Editing an antibody Fv against holo-[acyl-carrier-protein] synthase

The target is holo-[acyl-carrier-protein] synthase from Gammaproteobacteria: MAVIIGIGVDIVDVNRIARLLDRFGYRFLRKILVEREFKAELSERRLAAYLAKQFAAKEAVSKALGTGVRAGVGFRSIKVLRDPYGKPYVELSGQAAEQAEMLGARFIHISLSDERDFAIAYATASSMI

The starting Fv, numbered sequentially along each chain, is: VH: QVQLQESGPGLVKPSETLSLTCTVSGFSVTDHPLHWVRQAPGKGLEWLGVIDQDGSTTYNTPFTSRLTISVDTSKNQFSLKLSSVTAADTAVYYCARSVYQAFDHWGQGTLVTVSS VL: EIVLTQSPDFQSVTPKEKVTITCRASQSVYTDVHWYQQKPDQSPKLLIKHASQLQSGIPSRFSGSGSGTDFTLTINSLEAEDAATYYCQQTDDLPLTFGQGTKLEIK

Predicted starting complex, target first:
């Protein structure tokens, strides 16, 4: 029997992410992403959309864990990866993993969607699959 | 269709203020970061500073006390003022825009000579 | 401040030859290096962005590579119109900086 411990949703304006990328470049990327999440050779427009999805996903997961993301802390402890078939999945480390264990959250599930101007992410934290 | 064009006096006396304007067309001055770069005769490129989309500025270290970059959105222009100039400030001055940090469009440049 | 050192400072080359220009950063700049061409009495022109991405409208004989501290610009088959000064630029950290330039002349 699955027990839902928390849920989170976040929506991100792709244009806001594009502006931060345009202004700060890869310094902004490194605050949000770890190296394993870095996608090489995306066009500038596609990179902004990708980052918007990653940002929304990390926010949604932090909400499902009941913490929210604090001043850049936690973004890098919530990794949003793709399996060989392109399905997104989450790996937690550090503070995010500790919070998940405290809550008994054994599984994090996410779903991502984007449209021209927006990315949305939905996350669940559960004790069972 | 994207264009940047520098304008201003070509001759400035020592100790006075160098003032230049960059007129932008084909995009809004609030769309991308905008930069000033200079090049002394026979020398390389020197980045002076940037004004970003929200009006925040950052200046290269040697210029922090003398340089002001500002924007006039109603005229689609941004400007450079460099105070207390010396002969060392003689250079071609370029305005440029960056898109994802690469400077993809530059003005033609304007030579400013500092001489008594 | 991140110093970019180009090599060579000057090179005289024969048309149709391959030319390689290097740019070394004093600390890692990841892939935030861009290359510009400047012909006499002209403004700089963007050739390569983010180490390896060819700018729209630039001939395919130009290419770039590198990450971290070591970057190269390559012109596969030099043409007479490629006589110019070439600059690398880093945009990883403020202040933004340029290399000292590499001047190419045609023999």
């Amino acid at each position: 029997m699955a027990v839902i411990i928390g849920i989170g949703v976040d929506i991100v304006d792709v244009n806001r992410i594009a502006r931060l990328l345009d202004r700060f470049g890869y310094r902004f990327l490194r605050k949000i992403l770890v190296e394993r999440e870095f996608k090489a050779e995306l066009s500038e427009r596609r990179l902004a959309a990708y980052l918007a999805k990653q940002f929304a996903a990390k926010e949604a997961v932090s909400k499902a864990l009941g913490t929210g993301v604090r001043a850049g802390v936690g973004f890098r402890s919530i990794k949003v990866l793709r399996d060989p078939y392109g399905k997104p999945y989450v790996e937690l480390s550090g503070q995010a993993a500790e919070q998940a264990e405290m809550l008994g959250a054994r599984f994090i599930h996410i779903s991502l969607s984007d449209e021209r101007d927006f990315a949305i992410a939905y996350a669940t934290a559960s004790s069972m699959i | 269709q994207v264009q940047l064009q520098e304008s201003g006096p070509g001759l400035v006396k020592p100790s006075e203020t160098l003032s230049l304007t960059c007129t932008v067309s084909g995009f809004s001055v609030t769309d991308h970061p905008l930069h000033w770069v200079r090049q002394a005769p026979g020398k390389g490129l020197e980045w002076l500073g940037v004004i970003d989309q929200d009006g925040s500025t950052t200046y290269n270290t040697p210029f922090t006390s003398r340089l002001t970059i500002s924007v006039d959105t109603s005229k689609n222009q941004f400007s450079l003022k460099l105070s207390s100039v010396t002969a060392a400030d003689t250079a071609v001055y370029y305005c440029a825009r960056s898109v994802y940090q690469a400077f993809d469009h530059w003005g033609q440049g304007t030579l400013v000579t500092v001489s008594s | 401040e991140i110093v970019l050192t180009q090599s060579p400072d000057f090179q005289s080359v024969t048309p149709k030859e391959k030319v390689t220009i290097t740019c070394r950063a004093s600390q890692s700049v990841y892939t935030d290096v861009h290359w510009y061409q400047q012909k006499p009495d002209q403004s700089p022109k963007l050739l390569i962005k983010h180490a390896s991405q060819l700018q729209s409208g630039i001939p395919s004989r130009f290419s770039g590579s590198g990450s971290g501290t070591d970057f190269t610009l390559t012109i596969n088959s030099l043409e007479a119109e490629d006589a110019a000064t070439y600059y690398c630029q880093q945009t990883d950290d403020l202040p933004l900086t340029f290399g000292q330039g590499t001047k190419l002349e045609i023999k």

Every structure and outcome here reflects a computational prediction of the interface, and none is a laboratory measurement.

The first design combines heavy-chain D54E and S56Y, in CDR-H2, with light-chain K49F in the framework. It is predicted to engage the target far less strongly than the starting Fv, which remains the running best. Before the edits, heavy-chain D54 forms a salt bridge with target R23, heavy-chain S56 grazes that arginine, and light-chain K49 pairs with target E44. Afterwards the Fv cannot be placed reliably. Phenylalanine offers a glutamate no counter-charge, which makes K49F a reasonable suspect, though any of the three could contribute.

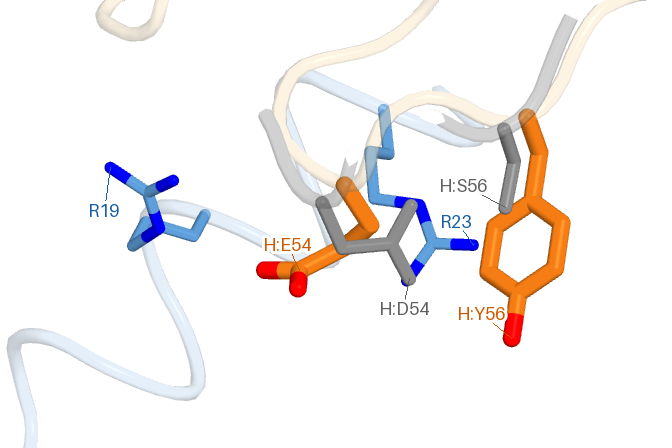
Heavy-chain D54E and S56Y are shown near target R19 and R23, with old side chains gray, new ones orange and target residues blue. Each close-up shows one of several predicted models, with close polar atoms joined by dashes; the text counts only contacts that most of the models share.

The next design takes heavy-chain D54E with heavy-chain G55L and, in CDR-L3, light-chain L96F. By the model's reckoning it is a stronger binder, and all three edits carry forward. Heavy-chain E54 rests against target R23 without the former salt bridge, heavy-chain L55 makes no lasting contact, and light-chain F96 just reaches target R27. These contacts hardly explain the gain. The loops may settle differently: heavy-chain T30 gains a backbone hydrogen bond to target R19, heavy-chain Q53 meets target R23, and heavy-chain Q101 shifts a hydrogen bond from the backbone of target D22 to that of F24.

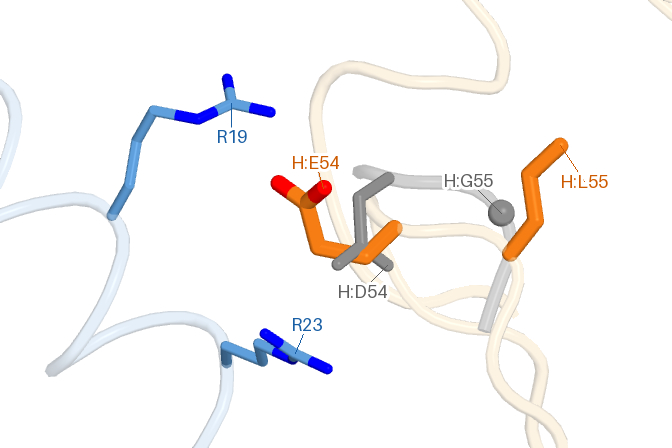
Heavy-chain D54E and G55L appear beside target R19 and R23.

With heavy-chain Y100R and light-chain S52A engineered in, the target is expected to find the Fv a much looser partner, so neither is kept. Heavy-chain Y100, in CDR-H3, lies against target L21, D22 and E44 and hydrogen-bonds to the latter two, while light-chain S52, in CDR-L2, hydrogen-bonds to target E41. The variant has no dependable pose. Arginine might seem suited to acidic neighbours, but it probably cannot replace the packing of a broad ring. Alanine also removes a bonding hydroxyl, so the blame may be shared.

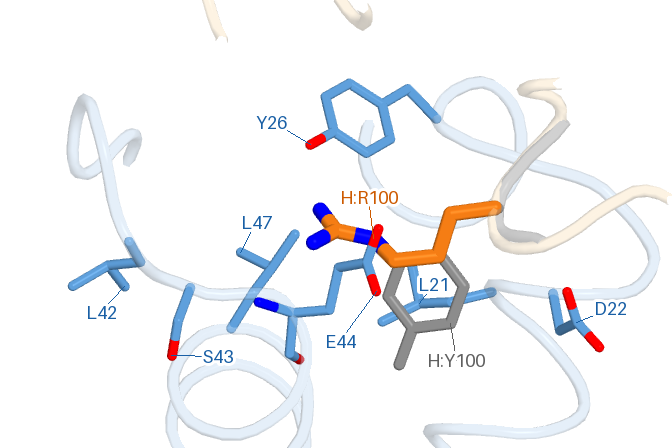
Heavy-chain Y100R is laid onto the earlier pose among target L21, D22, Y26, L42, S43, E44 and L47.

Heavy-chain D52Y and V99H come next, and on the prediction I'd call the pair a heavy loser for binding. In the running best, which stands, heavy-chain D52 of CDR-H2 forms a salt bridge with target R23, and heavy-chain V99 of CDR-H3 brushes target D22 and E44. No convincing complex emerges after the edits. Losing the charge that holds the arginine is a likely cause, although added bulk at either position could matter.

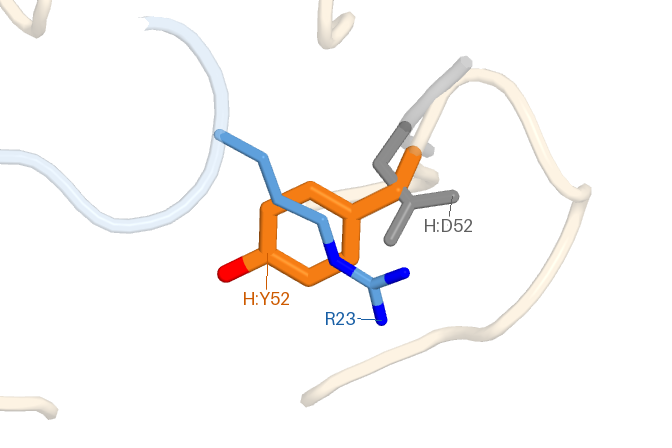
Heavy-chain D52Y is shown with target R23.

Applying heavy-chain E54R with light-chain T91R and D92E yields a far looser binder in the model, and the edits are dropped. Beforehand, heavy-chain E54 sits against target R23, light-chain T91 skims target R27, and light-chain D92 bonds to target R27 through the backbone while pairing with R30. The variant's placement is too uncertain to read. Both new arginines would approach target arginines, so repulsion is a sensible inference.

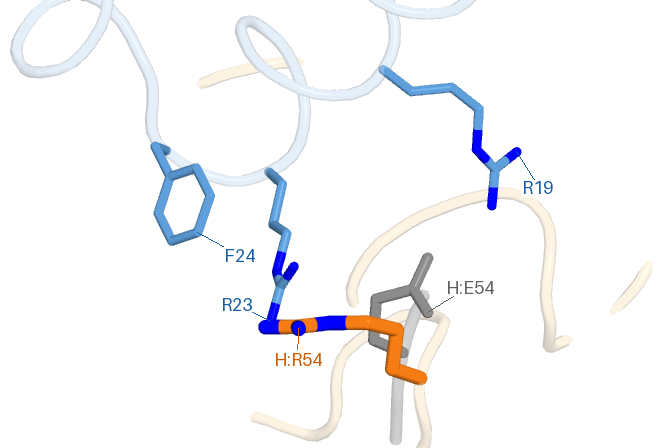
Heavy-chain E54R is overlaid on the earlier pose near target R19, R23 and F24.

After heavy-chain V99T and light-chain D92N, the modelled interface is plausibly more stable, and this design becomes the running best. Heavy-chain T99 settles against target E44, which valine only brushed; a similarly sized side chain with a hydroxyl may suit that acidic neighbour. Light-chain N92 keeps the backbone bond to target R27 and holds R30 by a hydrogen bond, so a charge here appears dispensable. Elsewhere, heavy-chain Y100 reaches target A18 and light-chain Q53 bonds to target Y26, while heavy-chain T30, H32 and Q53 lose contacts. Neither edit can be credited alone.

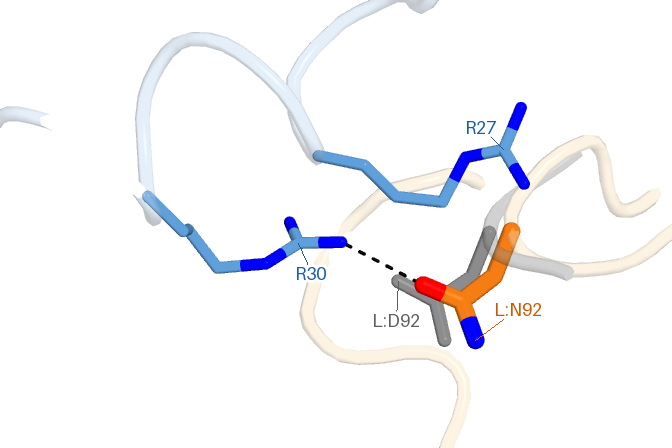
Light-chain D92N appears with target R27 and R30.

The design carrying heavy-chain D31T, D52E and E54R is predicted to engage the target far less strongly than the running best, and is set aside. Heavy-chain D31, in CDR-H1, only grazes target D22, but heavy-chain D52 and E54 at this stage form salt bridges with target R23 and R19, respectively. The edited Fv finds no settled position. Reversing a charge beside these arginines probably hurts, and even the conservative D52E could push a carboxylate out of register.

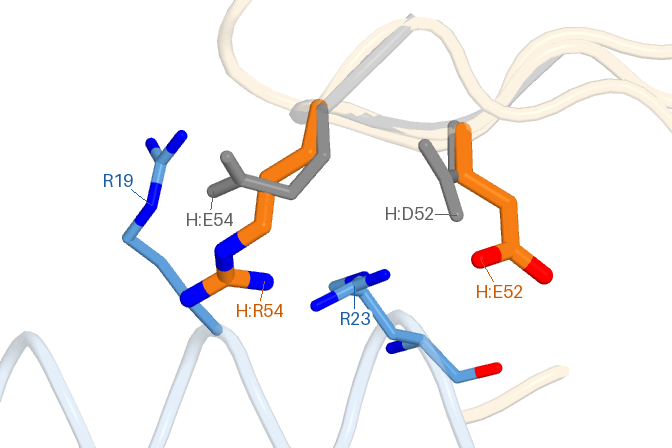
Heavy-chain E54R and D52E are laid onto the earlier pose beside target R19 and R23.

Heavy-chain Q101H, alone in CDR-H3, makes a stronger binder by the model's reckoning and joins the running best. Glutamine hydrogen-bonds to the backbone of target R23 and lies against G25. Histidine retains both contacts, adds a bond to the target's G25 backbone and packs against F24. Glycine leaves the main chain exposed, and a flat, polar ring seems well suited to covering it. Farther away, light-chain D93 gains a salt bridge with target R27 as heavy-chain E54 loses its bridge with target R19.

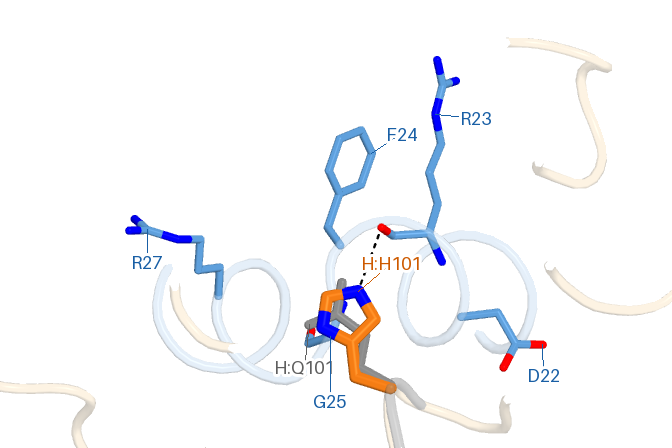
Heavy-chain Q101H is shown against target D22, R23, F24, G25 and R27.

If heavy-chain H101W and light-chain D32Q are introduced, the target is predicted to find the Fv a far looser partner, so the running best holds. The edits enlarge the ring over target G25 and remove the CDR-L1 charge that pairs with target R30. With no trustworthy pose to inspect, this design alone cannot separate the cost of extra bulk from that of a lost salt bridge.

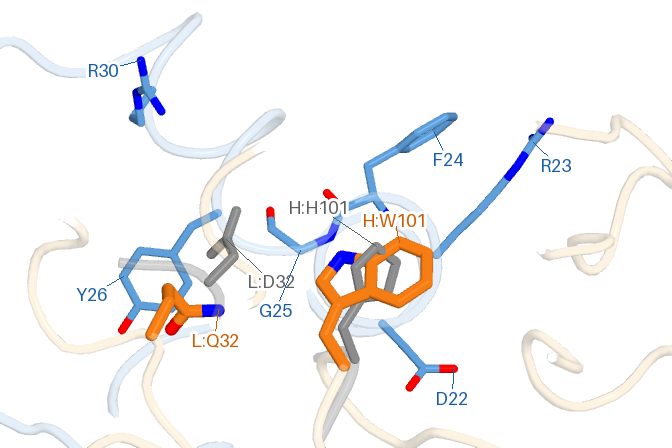
Heavy-chain H101W and light-chain D32Q appear with target D22, R23, F24, G25, Y26 and R30.

Heavy-chain H101W returns with heavy-chain H32R, in CDR-H1, and I'd call this pair about neutral for predicted binding. Neither is adopted. Heavy-chain R32 turns a glancing contact with target D22 into a salt bridge, though heavy-chain Q53 loses its bond to that residue. The tryptophan spreads over target R23, F24, G25 and R27, bonding to the backbone of D22 in place of R23 and G25. Gains and losses may cancel. Since tryptophan can fit here, light-chain D32Q becomes the likelier culprit in the previous design.

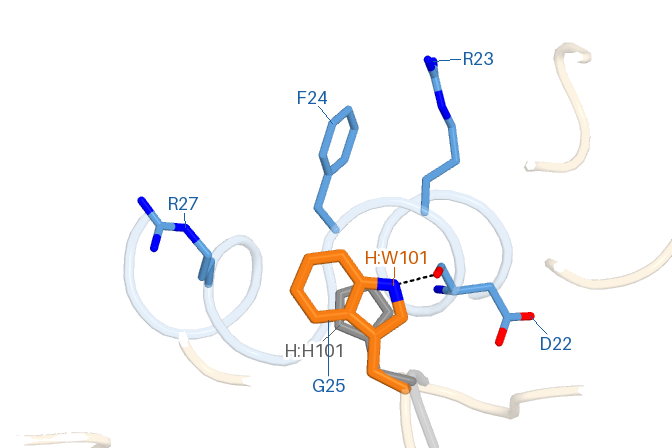
Heavy-chain H101W is shown beside target D22, R23, F24, G25 and R27.

Heavy-chain P33V, applied to CDR-H1, yields a binder computed to be roughly equivalent to the running best, and proline stays. Valine preserves the packing against target D22 and extends it to R23, while heavy-chain Q53 loses its hydrogen bond to target D22. Either small nonpolar side chain apparently serves.

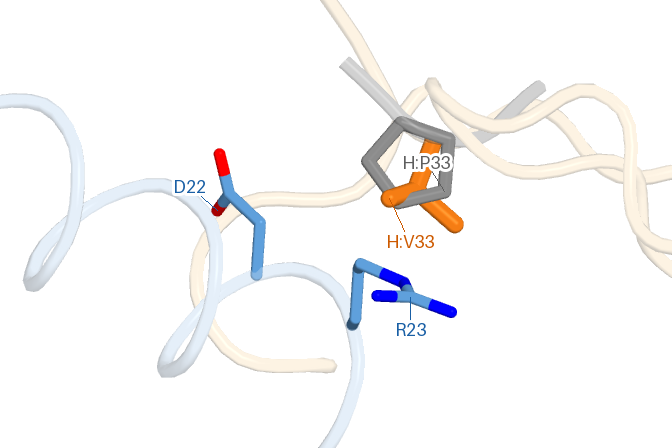
Heavy-chain P33V appears next to target D22 and R23.

After heavy-chain H101A, the modelled interface is plausibly much less stable, so histidine is retained. Alanine scarcely reaches target G25, giving up the ring's packing and its hydrogen bonds to the target backbone. Light-chain D93 also releases target R27, and heavy-chain Q53 loses its bond to target D22. Because the edit stands alone, it is good evidence that this position needs a side chain large enough to reach the target's main chain.

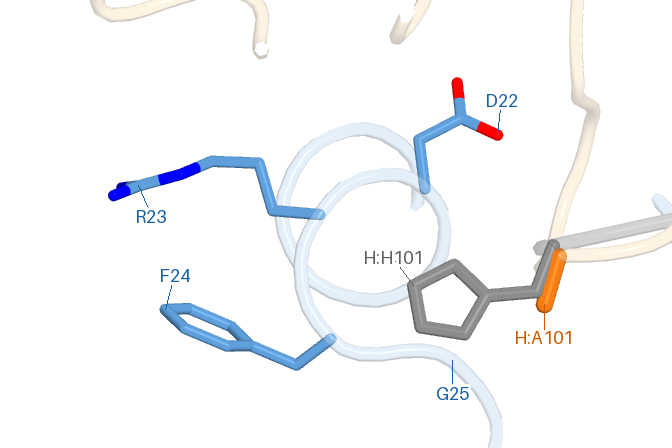
Heavy-chain H101A is shown with target D22, R23, F24 and G25.

The design with light-chain T31A and D32K, both in CDR-L1, is expected to engage the target far less strongly than the running best, and is discarded. Light-chain T31 has only a faint contact with target Y26 to lose, whereas light-chain D32 pairs with target R30. No reliable arrangement is found for the variant. Lysine would set one positive charge against another, which fits the earlier suspicion that this aspartate matters.

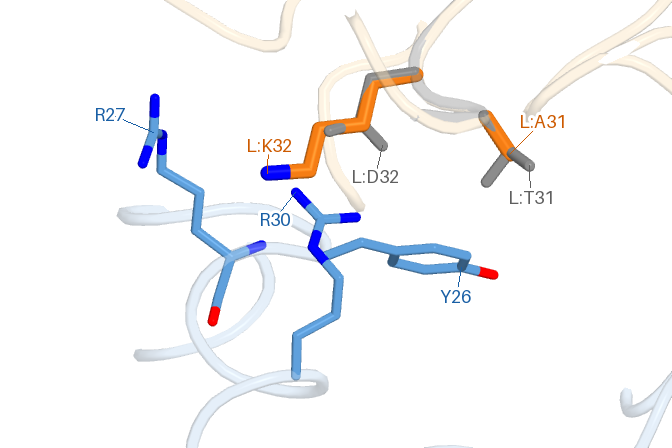
Light-chain D32K and T31A are overlaid on the earlier pose near target Y26, R27 and R30.

Heavy-chain D52I and S98G with light-chain D93Y give, by the model's reckoning, a much weaker binder, leaving the running best unchanged. The edits remove the acids that bridge heavy-chain D52 to target R23 and light-chain D93 to target R27. Heavy-chain S98 only skims target D22, but glycine could loosen CDR-H3. The new pose is unresolved, so lost charge pairing is only the leading guess.

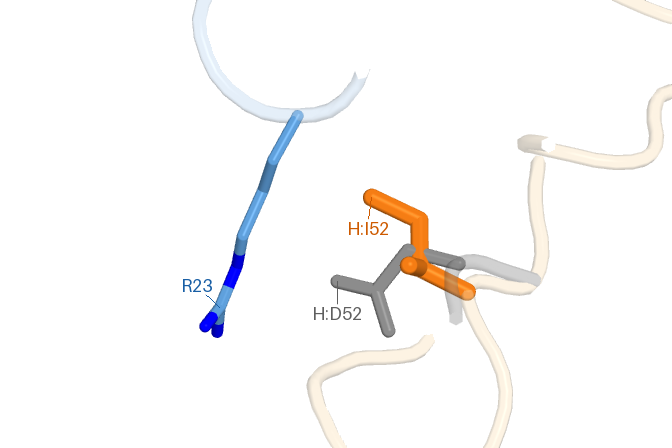
Heavy-chain D52I is laid onto the earlier pose beside target R23.

With heavy-chain Y100H and light-chain K49W and N92E built in, the target is expected to find the Fv a far looser partner, and none carries forward. By now heavy-chain Y100 covers target A18, L21, D22, E44 and L47. Light-chain K49 pairs with target E44, and light-chain N92 bonds to target R27 and R30. The variant yields no credible placement. A smaller ring and a missing positive charge could together undermine the patch around target E44.

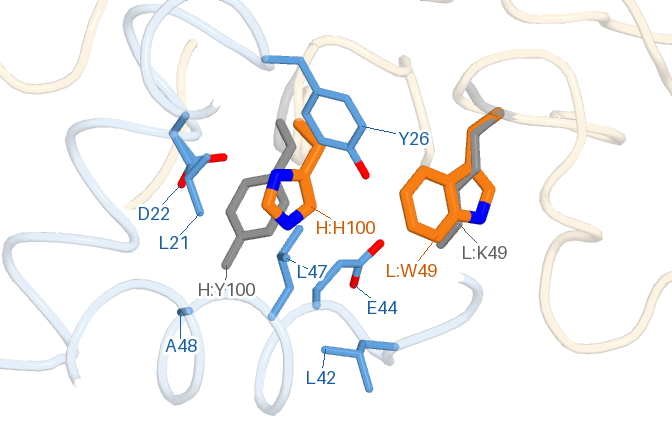
Heavy-chain Y100H and light-chain K49W are overlaid on the earlier pose among target L21, D22, Y26, L42, E44, L47 and A48.

Next come heavy-chain H32K and light-chain T31I and N92Y, which I'd call a winner for predicted binding. All three enter the running best. Heavy-chain K32 forms a salt bridge with target D22, which histidine hardly touched. Light-chain I31 turns a faint contact into packing against target Y26 and F38, aromatic partners that suit a hydrophobic side chain. Light-chain Y92 keeps the backbone bond to target R27 and trades the hydrogen bond to R30 for packing against both arginines. Heavy-chain Q53 loses its bond to target D22. Each edit could help, but their shares are unknown.

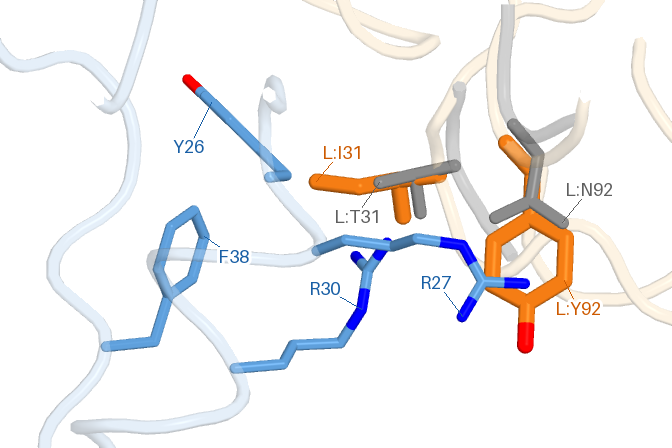
Light-chain N92Y and T31I appear with target Y26, R27, R30 and F38.

Heavy-chain K32N and Y100H with light-chain Q53K, in CDR-L2, yield a much looser binder in the prediction and are not kept. Heavy-chain N32 loses the salt bridge with target D22. Heavy-chain H100 still meets target L21, D22 and E44, but loses A18, L47 and the hydrogen bond to the E44 backbone. Light-chain K53 preserves the bond to the backbone of target L42, so the heavy-chain edits look more responsible. Light-chain D32 and Y92 also lose their bonds to target R30 and R27, respectively, suggesting a wider disturbance.

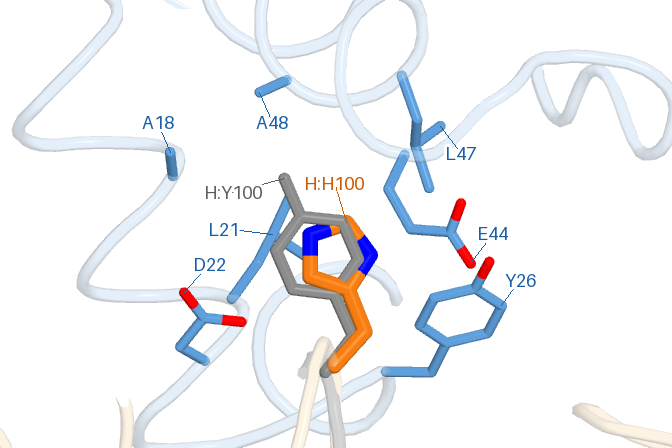
Heavy-chain Y100H is shown among target A18, L21, D22, Y26, E44, L47 and A48.

The best design overall carries heavy-chain H32K, D54E, G55L, V99T and Q101H with light-chain T31I, D92Y (by way of asparagine) and L96F. It is predicted to bind far better than the starting Fv, through a confidently modelled interface.

Its sequence is: VH: QVQLQESGPGLVKPSETLSLTCTVSGFSVTDKPLHWVRQAPGKGLEWLGVIDQELSTTYNTPFTSRLTISVDTSKNQFSLKLSSVTAADTAVYYCARSTYHAFDHWGQGTLVTVSS VL: EIVLTQSPDFQSVTPKEKVTITCRASQSVYIDVHWYQQKPDQSPKLLIKHASQLQSGIPSRFSGSGSGTDFTLTINSLEAEDAATYYCQQTYDLPFTFGQGTKLEIK

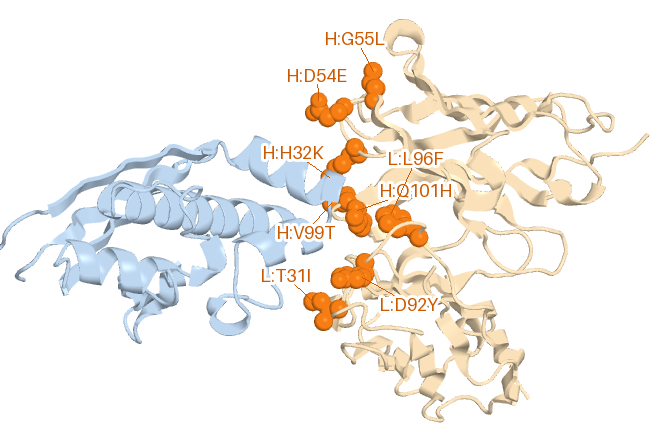
The whole final complex shows the target in pale blue and the Fv in pale orange, with side chains that differ from the start as orange spheres.

Against this target, the predictions favor two rings in CDR-H3. The clearest case is heavy-chain position 101, where histidine covers and hydrogen-bonds to the target backbone from R23 to G25. Glutamine does less well, alanine far less, and tryptophan is tolerated in one combination. At heavy-chain position 100 they favor tyrosine, spanning target A18, L21, D22, E44 and L47, over arginine or histidine, although those replacements never appear alone.

Around the rings, the predictions favor complementary charges: heavy-chain D52 and an acid at position 54 facing target R23, light-chain D32 facing target R30, light-chain K49 facing target E44, and heavy-chain K32 facing target D22. They also favor designs with closer packing, from a small polar heavy-chain T99 on target E44, a hydrophobic light-chain I31 on target Y26 and F38, and an aromatic light-chain Y92 along target R27 and R30. These preferences are inferred from combined edits, and light-chain position 92 shows that some salt bridges can be spared. The changes the predictions disfavor are shrinking either CDR-H3 ring, replacing heavy-chain D52 or light-chain D32 or K49, and placing positive charge beside the target's arginines.